User: The target is the ribosomal silencing factor RsfS from a Gammaproteobacteria bacterium.

Target sequence: MKVSRLNSKKLAQRIVDTLDDLKGQSIRCINVKKLTEITDYMVITTGRSNTHTKALADAVVNRLKKSGEKIVGIEGRLQSEWILVDAGDIVVHIMVAPVRTLYNLEDLWGFNIVPGKATETRSSS

Starting nanobody, numbered sequentially: QLQLVESGGGLVQAGGSMRLSCAASRNGFIYLAGWHRQAPGKQRELVAKILHKLPAYADSVKGRFTISRDNTKNTVYLQMNSLKVEDTAVYYCAAVGSSERERYWGQGTQVTVSS

Folding the sequences together gives this model.
């Protein structure tokens, strides 16, 4: 099968749709192009259990392969509390709720994506 | 158990450059790493962090400092350029890795910027 590479925005949306179809919770898709030249989008979602995070990650991997994308790396699948799928232009984080809450990845928006404001409000010193 | 060892600190003149390194033990992948600093009489503050490939910086260092990582060596770097006396502090490395529920800290390395 011939598979054309999608632009990173369309691919990110297809990953979001895949996660939504498998009932990933609290899905966030963040454009990070202004913060780094290495990756365009960060996608974050929460799985209900280690088994669910694994299923979500496997579905993302399958979607990437069907879209003709190379996978740079997969980390954390064995324990499945925090699975990282690196597709180059898109990085996907799939986490159980306790891990997601503990590290508060959405607040990277205040540092990485909206610099200045979050630093002033969150680093109280 | 993830262990972090900082190196690279010392004395430097204002306007100068310095590179800090933070080597992690071989206990697994590092998801999130960062540098914090504590000046005398001040609270510890975040300087820079990196989530896999995505860096973030405090406003006070943006444009002067660069965080990077080498996953093959489990090492995180902080390149500090255009150093100011205000950058004088003990710099601490922190990372999240072998246990996703724990943040680990290094011992700290002193950076002193003289005028």
């Amino acid at each position: 099968m011939k598979v054309s590479r999608l632009n990173s925005k369309k691919l990110a949306q297809r990953i979001v749709d895949t996660l939504d179809d498998l009932k990933g919770q609290s899905i966030r898709c963040i454009n990070v192009k202004k913060l780094t030249e290495i990756t365009d989008y960060m996608v974050i979602t929460t799985g209900r259990s280690n088994t669910h995070t694994k299923a979500l990650a496997d579905a993302v991997v399958n979607r990437l392969k069907k879209s003709g994308e190379k996978i740079v790396g997969i980390e954390g699948r064995l324990q499945s509390e925090w699975i990282l799928v690196d597709a180059g232009d898109i990085v996907v984080h799939i986490m159980v709720a306790p891990v997601r809450t503990l590290y508060n990845l959405e607040d990277l928006w205040g540092f990485n994506i909206v610099p200045g404001k979050a630093t002033e409000t969150r680093s109280s010193s | 158990q993830l262990q972090l060892v900082e190196s690279g600190g010392g004395l430097v003149q204002a306007g100068g450059s310095m590179r800090l390194s933070c080597a992690a033990s071989r206990n697994g992948f590092i998801y999130l790493a960062g540098w914090h600093r504590q000046a005398p009489g001040k609270q510890r503050e975040l300087v820079a962090k990196i989530l896999h490939k995505l860096p973030a910086y405090a406003d006070s260092v943006k444009g002067r400092f660069t965080i990077s990582r080498d996953n093959t060596k489990n090492t995180v770097y902080l390149q500090m350029n255009s150093l100011k006396v205000e950058d004088t502090a003990v710099y601490y490395c922190a990372a999240v890795g072998s246990s996703e529920r724990e943040r680990y800290w290094g011992q700290g390395t002193q950076v002193t910027v003289s005028s």

Expert: Every structure and change in binding here is a prediction, not a measurement.

User: What happens on changing the binder's leucine 51 to phenylalanine?

Expert: Leu51, in CDR2, rests against the target's Met42, Trp82, His93 and Leu105. The candidate ranks far worse and has no reliable pose. The rigid ring may fit this pocket poorly.

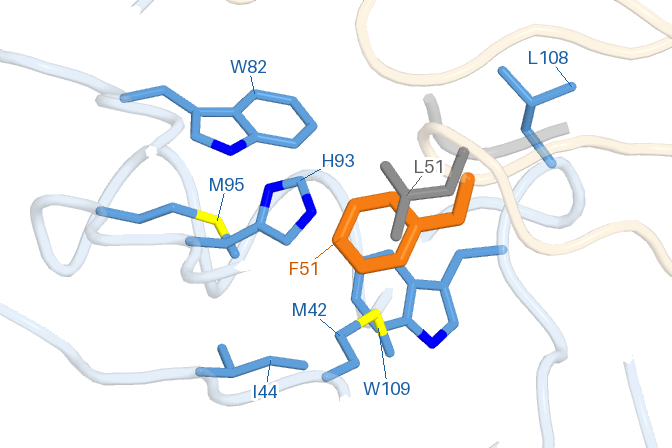
Leucine 51 to phenylalanine near Met42, Trp82 and His93, with the old side chain gray, the new one orange and target residues blue. Only one of the repeated predictions is pictured each time, with dashes for its possible hydrogen bonds; only those that persist from model to model count as bonds in the text.

User: What about histidine 52 to tyrosine, lysine 53 to histidine and leucine 54 to isoleucine?

Expert: In CDR2, His52 touches target Leu84 and Val91 and hydrogen-bonds to Asp86. Lys53 meets Ile38 and forms a salt bridge with Asp86, while Leu54 lies against Val32, Leu35, Thr36 and Met42. Predicted binding is improved, and this becomes the parent sequence.

In a shifted pose, Tyr52 keeps histidine's contacts and also packs against Asp86, His53 loses the salt bridge, and Ile54 leaves Met42. Better packing may explain the gain, but no single replacement can be credited.

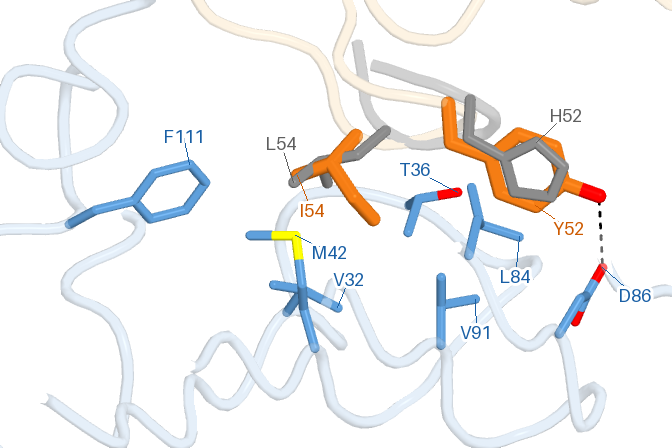
Histidine 52 to tyrosine and leucine 54 to isoleucine, with target Val32, Thr36, Leu84 and Asp86.

User: And phenylalanine 29 to tyrosine, histidine 53 to lysine and alanine 56 to phenylalanine?

Expert: Phe29, in CDR1, contacts target Glu75 and Leu84; His53 touches Ile38, and Ala56 touches Trp109. Predicted affinity falls sharply. Lys53 restores the salt bridge, but Tyr29 loses Leu84, and Phe56 trades Trp109 for Leu35 and Phe111. The charge pair apparently cannot offset the other changes.

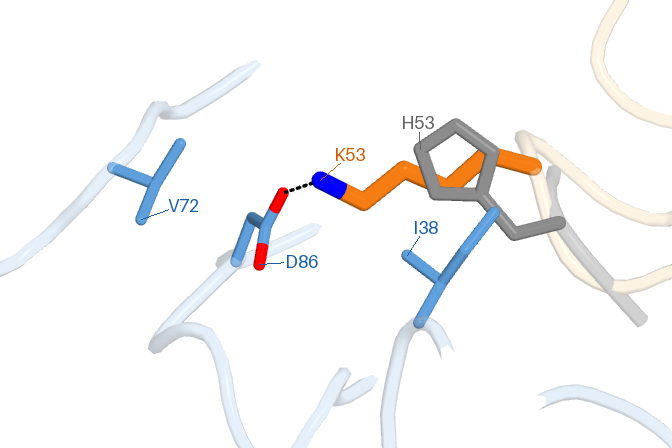
Histidine 53 to lysine beside target Ile38 and Asp86.

User: How about phenylalanine 29 to isoleucine, tyrosine 52 to arginine and histidine 53 to tyrosine?

Expert: The parent residues cover target Glu75, Leu84, Asp86, Val91 and Ile38. This candidate ranks far worse. Its placement is uncertain, though removing two aromatic rings around Leu84 could be costly.

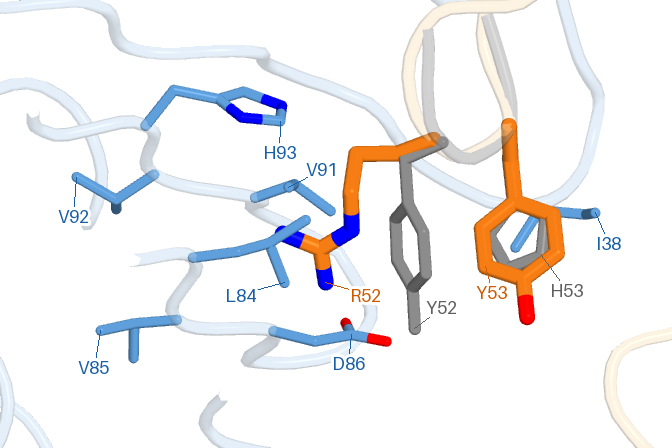
Tyrosine 52 to arginine and histidine 53 to tyrosine, laid onto the parent's pose near target Ile38 and Asp86.

User: What does phenylalanine 29 to tyrosine do alone?

Expert: Phe29 lies against target Glu75 and Leu84. Adding the hydroxyl brings a large predicted loss. Tyr29 keeps both neighbors, so the contacts do not explain it. This replacement could also account for the loss in the earlier combination containing it.

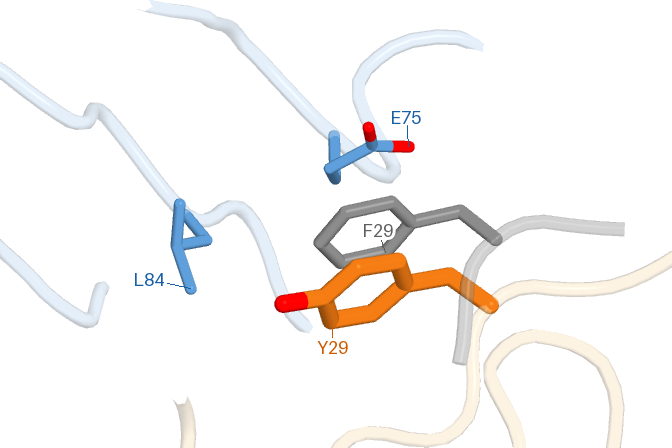
Phenylalanine 29 to tyrosine beside target Glu75 and Leu84.

User: And tyrosine 31 to proline?

Expert: Tyr31, in CDR1, packs against target Trp82 and hydrogen-bonds to its backbone. Predicted binding is reduced. Pro31 still touches Trp82 but makes no hydrogen bond; it has no donor, offers less surface and may constrain the loop.

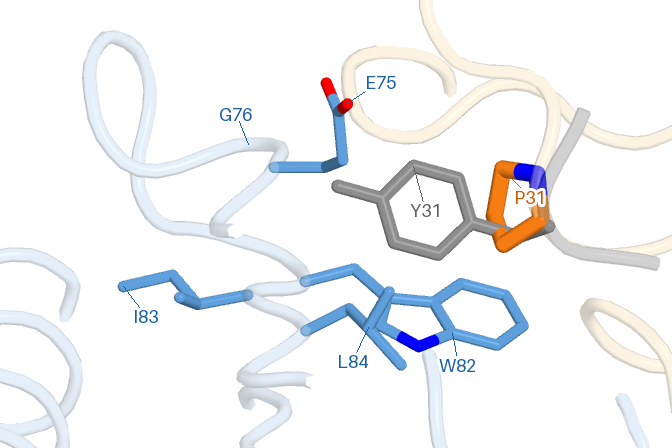
Tyrosine 31 to proline near target Glu75 and Trp82.

User: What about leucine 51 to glutamine, histidine 53 to tryptophan and arginine 103 to leucine?

Expert: Leu51 occupies the target's His93 pocket, His53 meets Ile38, and Arg103 in CDR3 grazes target Tyr103. The candidate is predicted to bind far worse. With no dependable pose, the cause cannot be traced to one replacement.

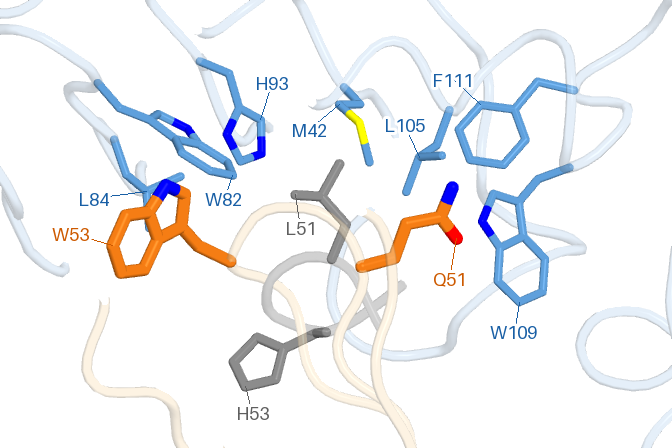
Leucine 51 to glutamine and histidine 53 to tryptophan, with target Met42, Trp82 and His93.

User: How does tyrosine 52 to phenylalanine fare?

Expert: Tyr52 contacts target Leu84, Val91 and Asp86, hydrogen-bonding to the last. Predicted affinity falls steeply, and no trustworthy pose emerges. Only the hydroxyl is removed, which suggests that the bond to Asp86, also made by the original histidine, matters.

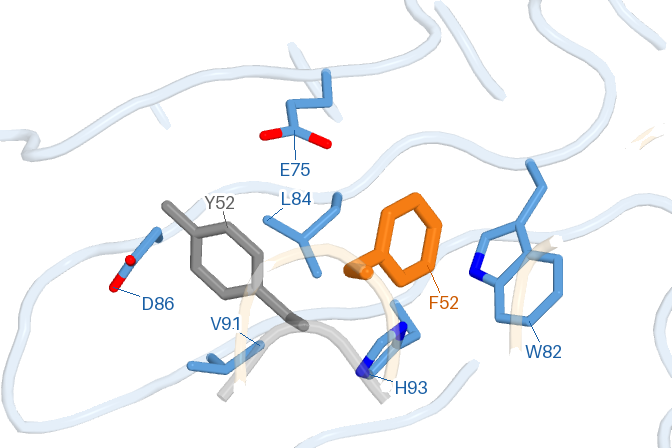
Tyrosine 52 to phenylalanine near target Leu84, Asp86 and Val91.

User: And phenylalanine 29 to leucine, alanine 56 to glycine and alanine 58 to proline?

Expert: Phe29 touches target Glu75 and Leu84, and Ala56 touches Trp109, while Ala58 has no steady partner. The candidate ranks worse. The pose shifts, Leu29 makes no lasting contact, and Gly56 and Pro58 only brush the target around Phe111. Lost packing probably outweighs new contacts, such as binder Ile30 with Glu75.

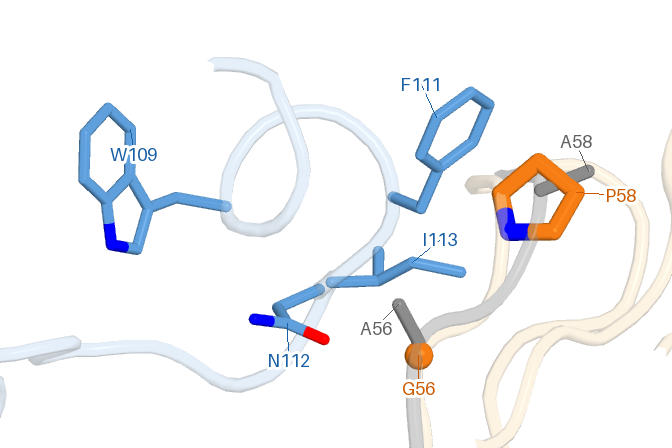
Alanine 56 to glycine and alanine 58 to proline near target Trp109, Phe111 and Ile113.

User: What about phenylalanine 29 to glycine, tyrosine 31 to proline and alanine 56 to phenylalanine?

Expert: The old residues engage target Glu75, Leu84, Trp82 and Trp109. There is a large predicted loss. In a shifted pose, Gly29 scarcely reaches Glu75 and Pro31 lacks the hydrogen bond, although Phe56 adds Leu35. Stripping both rings from CDR1 plausibly contributes.

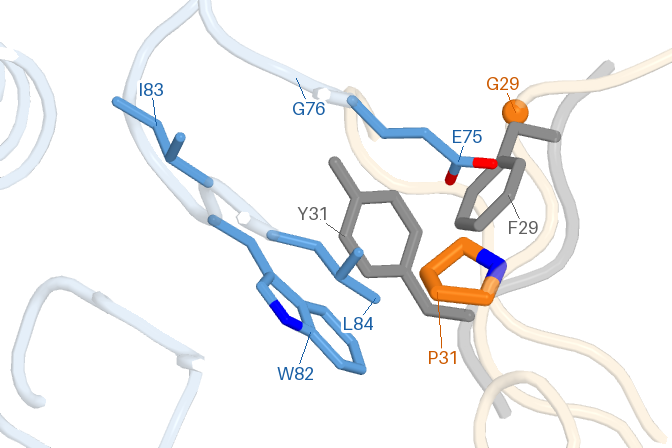
Phenylalanine 29 to glycine and tyrosine 31 to proline near target Glu75, Trp82 and Leu84.

User: How about phenylalanine 29 to arginine, tyrosine 57 to phenylalanine and arginine 101 to proline?

Expert: Phe29 meets target Glu75 and Leu84, and Tyr57 grazes Trp109. Arg101, in CDR3, forms a salt bridge with Glu81 and touches Pro98. Predicted binding is greatly reduced. The complex is too uncertain to show which replacement is responsible.

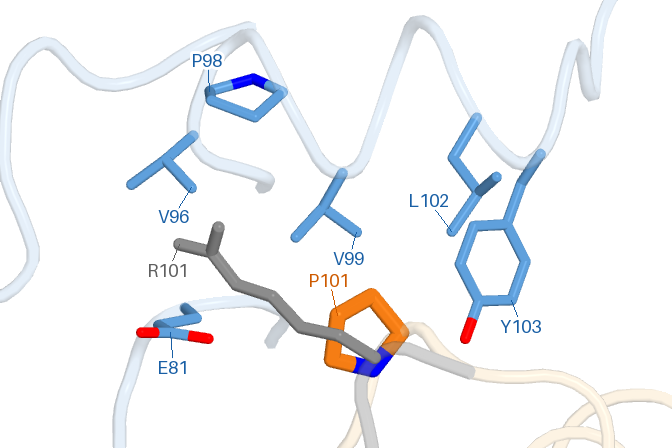
Arginine 101 to proline near target Glu81 and Pro98.

User: And leucine 51 to alanine, alanine 56 to phenylalanine and valine 96 to tyrosine?

Expert: Leu51 sits in the target's His93 pocket, Ala56 against Trp109, and CDR3's Val96 against Tyr103. The candidate ranks far worse, without a credible pose. Alanine might leave a cavity, or the new rings might crowd the interface.

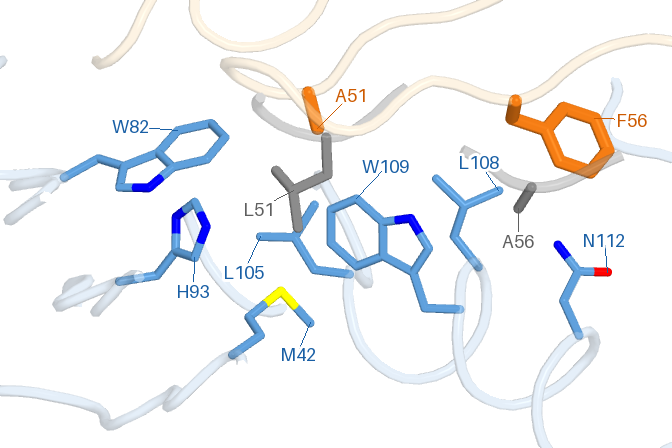
Leucine 51 to alanine and alanine 56 to phenylalanine, with target Met42, His93 and Trp109.

User: What does arginine 101 to tyrosine do?

Expert: Arg101 pairs with target Glu81 and rests on Pro98. Predicted binding is essentially unchanged, and the parent sequence stays. Tyr101 only skims Glu81, Val99 and Leu102, so the salt bridge appears dispensable.

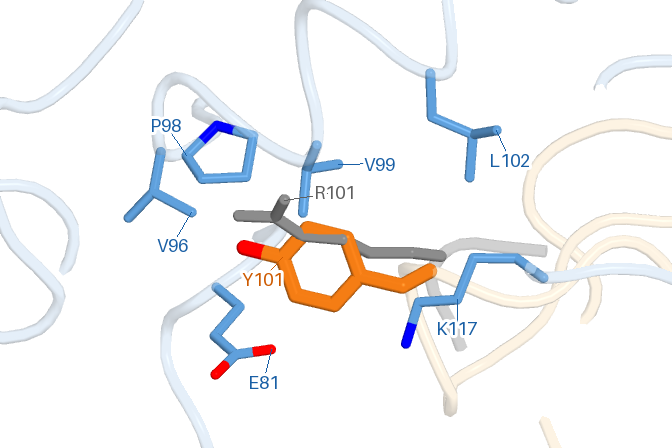
Arginine 101 to tyrosine, with the old binder laid onto the new pose near target Glu81, Val99 and Leu102.

User: And tyrosine 31 to histidine?

Expert: Tyr31 holds target Trp82 through packing and a backbone hydrogen bond. The candidate is predicted to bind worse. His31 keeps both interactions and adds Glu75, but the pose shifts and binder Phe29 loses Leu84. The bond alone seems insufficient; tyrosine's larger ring may help position the loop.

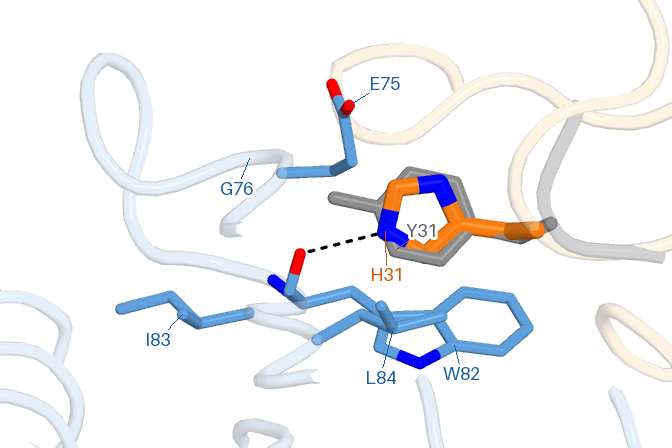
Tyrosine 31 to histidine near target Glu75, Trp82 and Leu84.

User: What about leucine 51 to tryptophan?

Expert: Leu51 contacts target Met42, Trp82, His93 and Leu105. Predicted affinity falls. Trp51 keeps these and adds Ile44 and Trp109, while binder Pro55 loses Leu35. Accommodating the bulk may cost more than the extra contacts return.

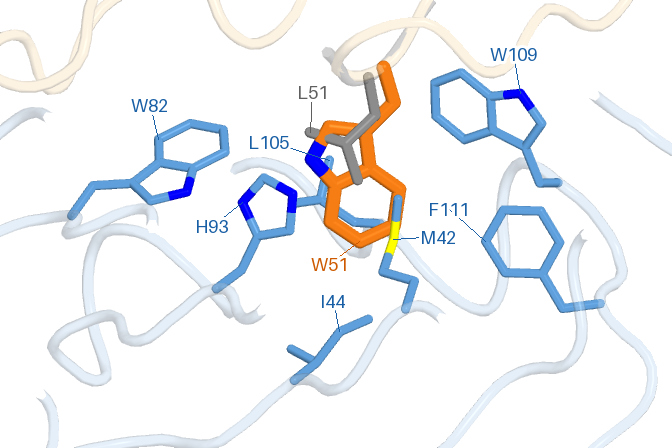
Leucine 51 to tryptophan among target Met42, Ile44, Trp82 and Trp109.

User: And leucine 51 to aspartate?

Expert: Leu51 packs among the same target residues, with a side chain unable to hydrogen-bond. This brings a predicted gain and becomes the parent sequence. Asp51 touches Met42 and hydrogen-bonds to target His93 and Tyr103, while binder Leu32 and Val96 now contact Trp82. The pocket looks largely hydrophobic, but a short carboxylate probably satisfies its polar groups.

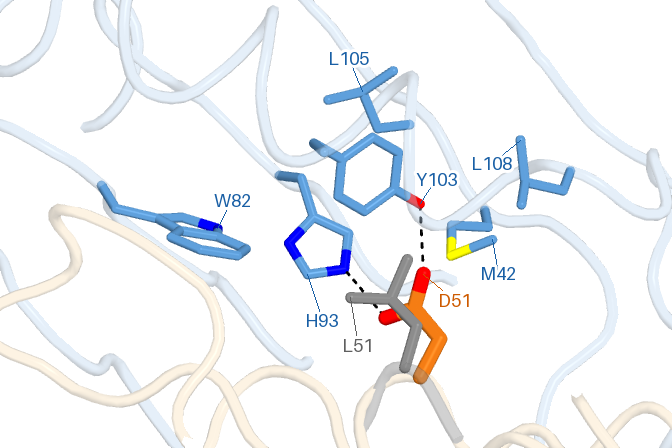
Leucine 51 to aspartate near target Met42, His93 and Tyr103.

User: Which design ranks best overall?

Expert: It carries leucine 51 to aspartate, histidine 52 to tyrosine, lysine 53 to histidine and leucine 54 to isoleucine. It ranks far better than the start, with moderate confidence in the predicted interface.

Final sequence: QLQLVESGGGLVQAGGSMRLSCAASRNGFIYLAGWHRQAPGKQRELVAKIDYHIPAYADSVKGRFTISRDNTKNTVYLQMNSLKVEDTAVYYCAAVGSSERERYWGQGTQVTVSS

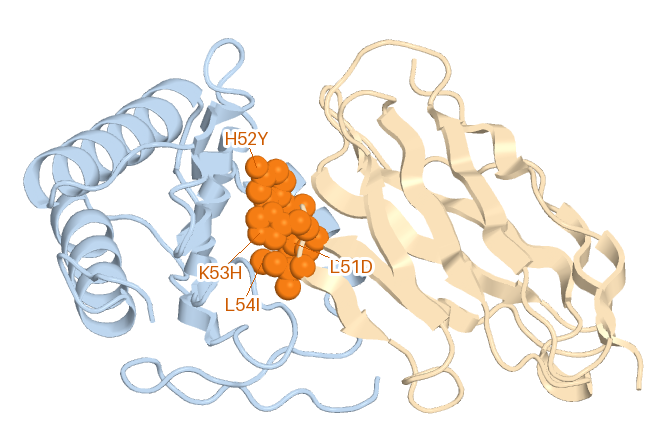
The final complex, with the target pale blue, the binder pale orange and side chains differing from the start as orange spheres.

User: What does this target want from a binder?

Expert: The predictions favor a CDR2 that combines well-placed hydrogen bonds with packing: Asp51 facing target His93 and Tyr103, and Tyr52 keeping its hydroxyl for Asp86. His53 against target Ile38 and a hydrophobic Ile54 against Val32 and Leu35 extend that surface, though neither is tested alone. In CDR1, they favor Phe29 by target Glu75 and Tyr31 on Trp82.

They disfavor large rings at binder position 51, phenylalanine at 52, tyrosine at 29, and proline or histidine at 31. Position 101 tolerates tyrosine in place of its salt bridge, and extra contacts alone do not ensure better predicted binding.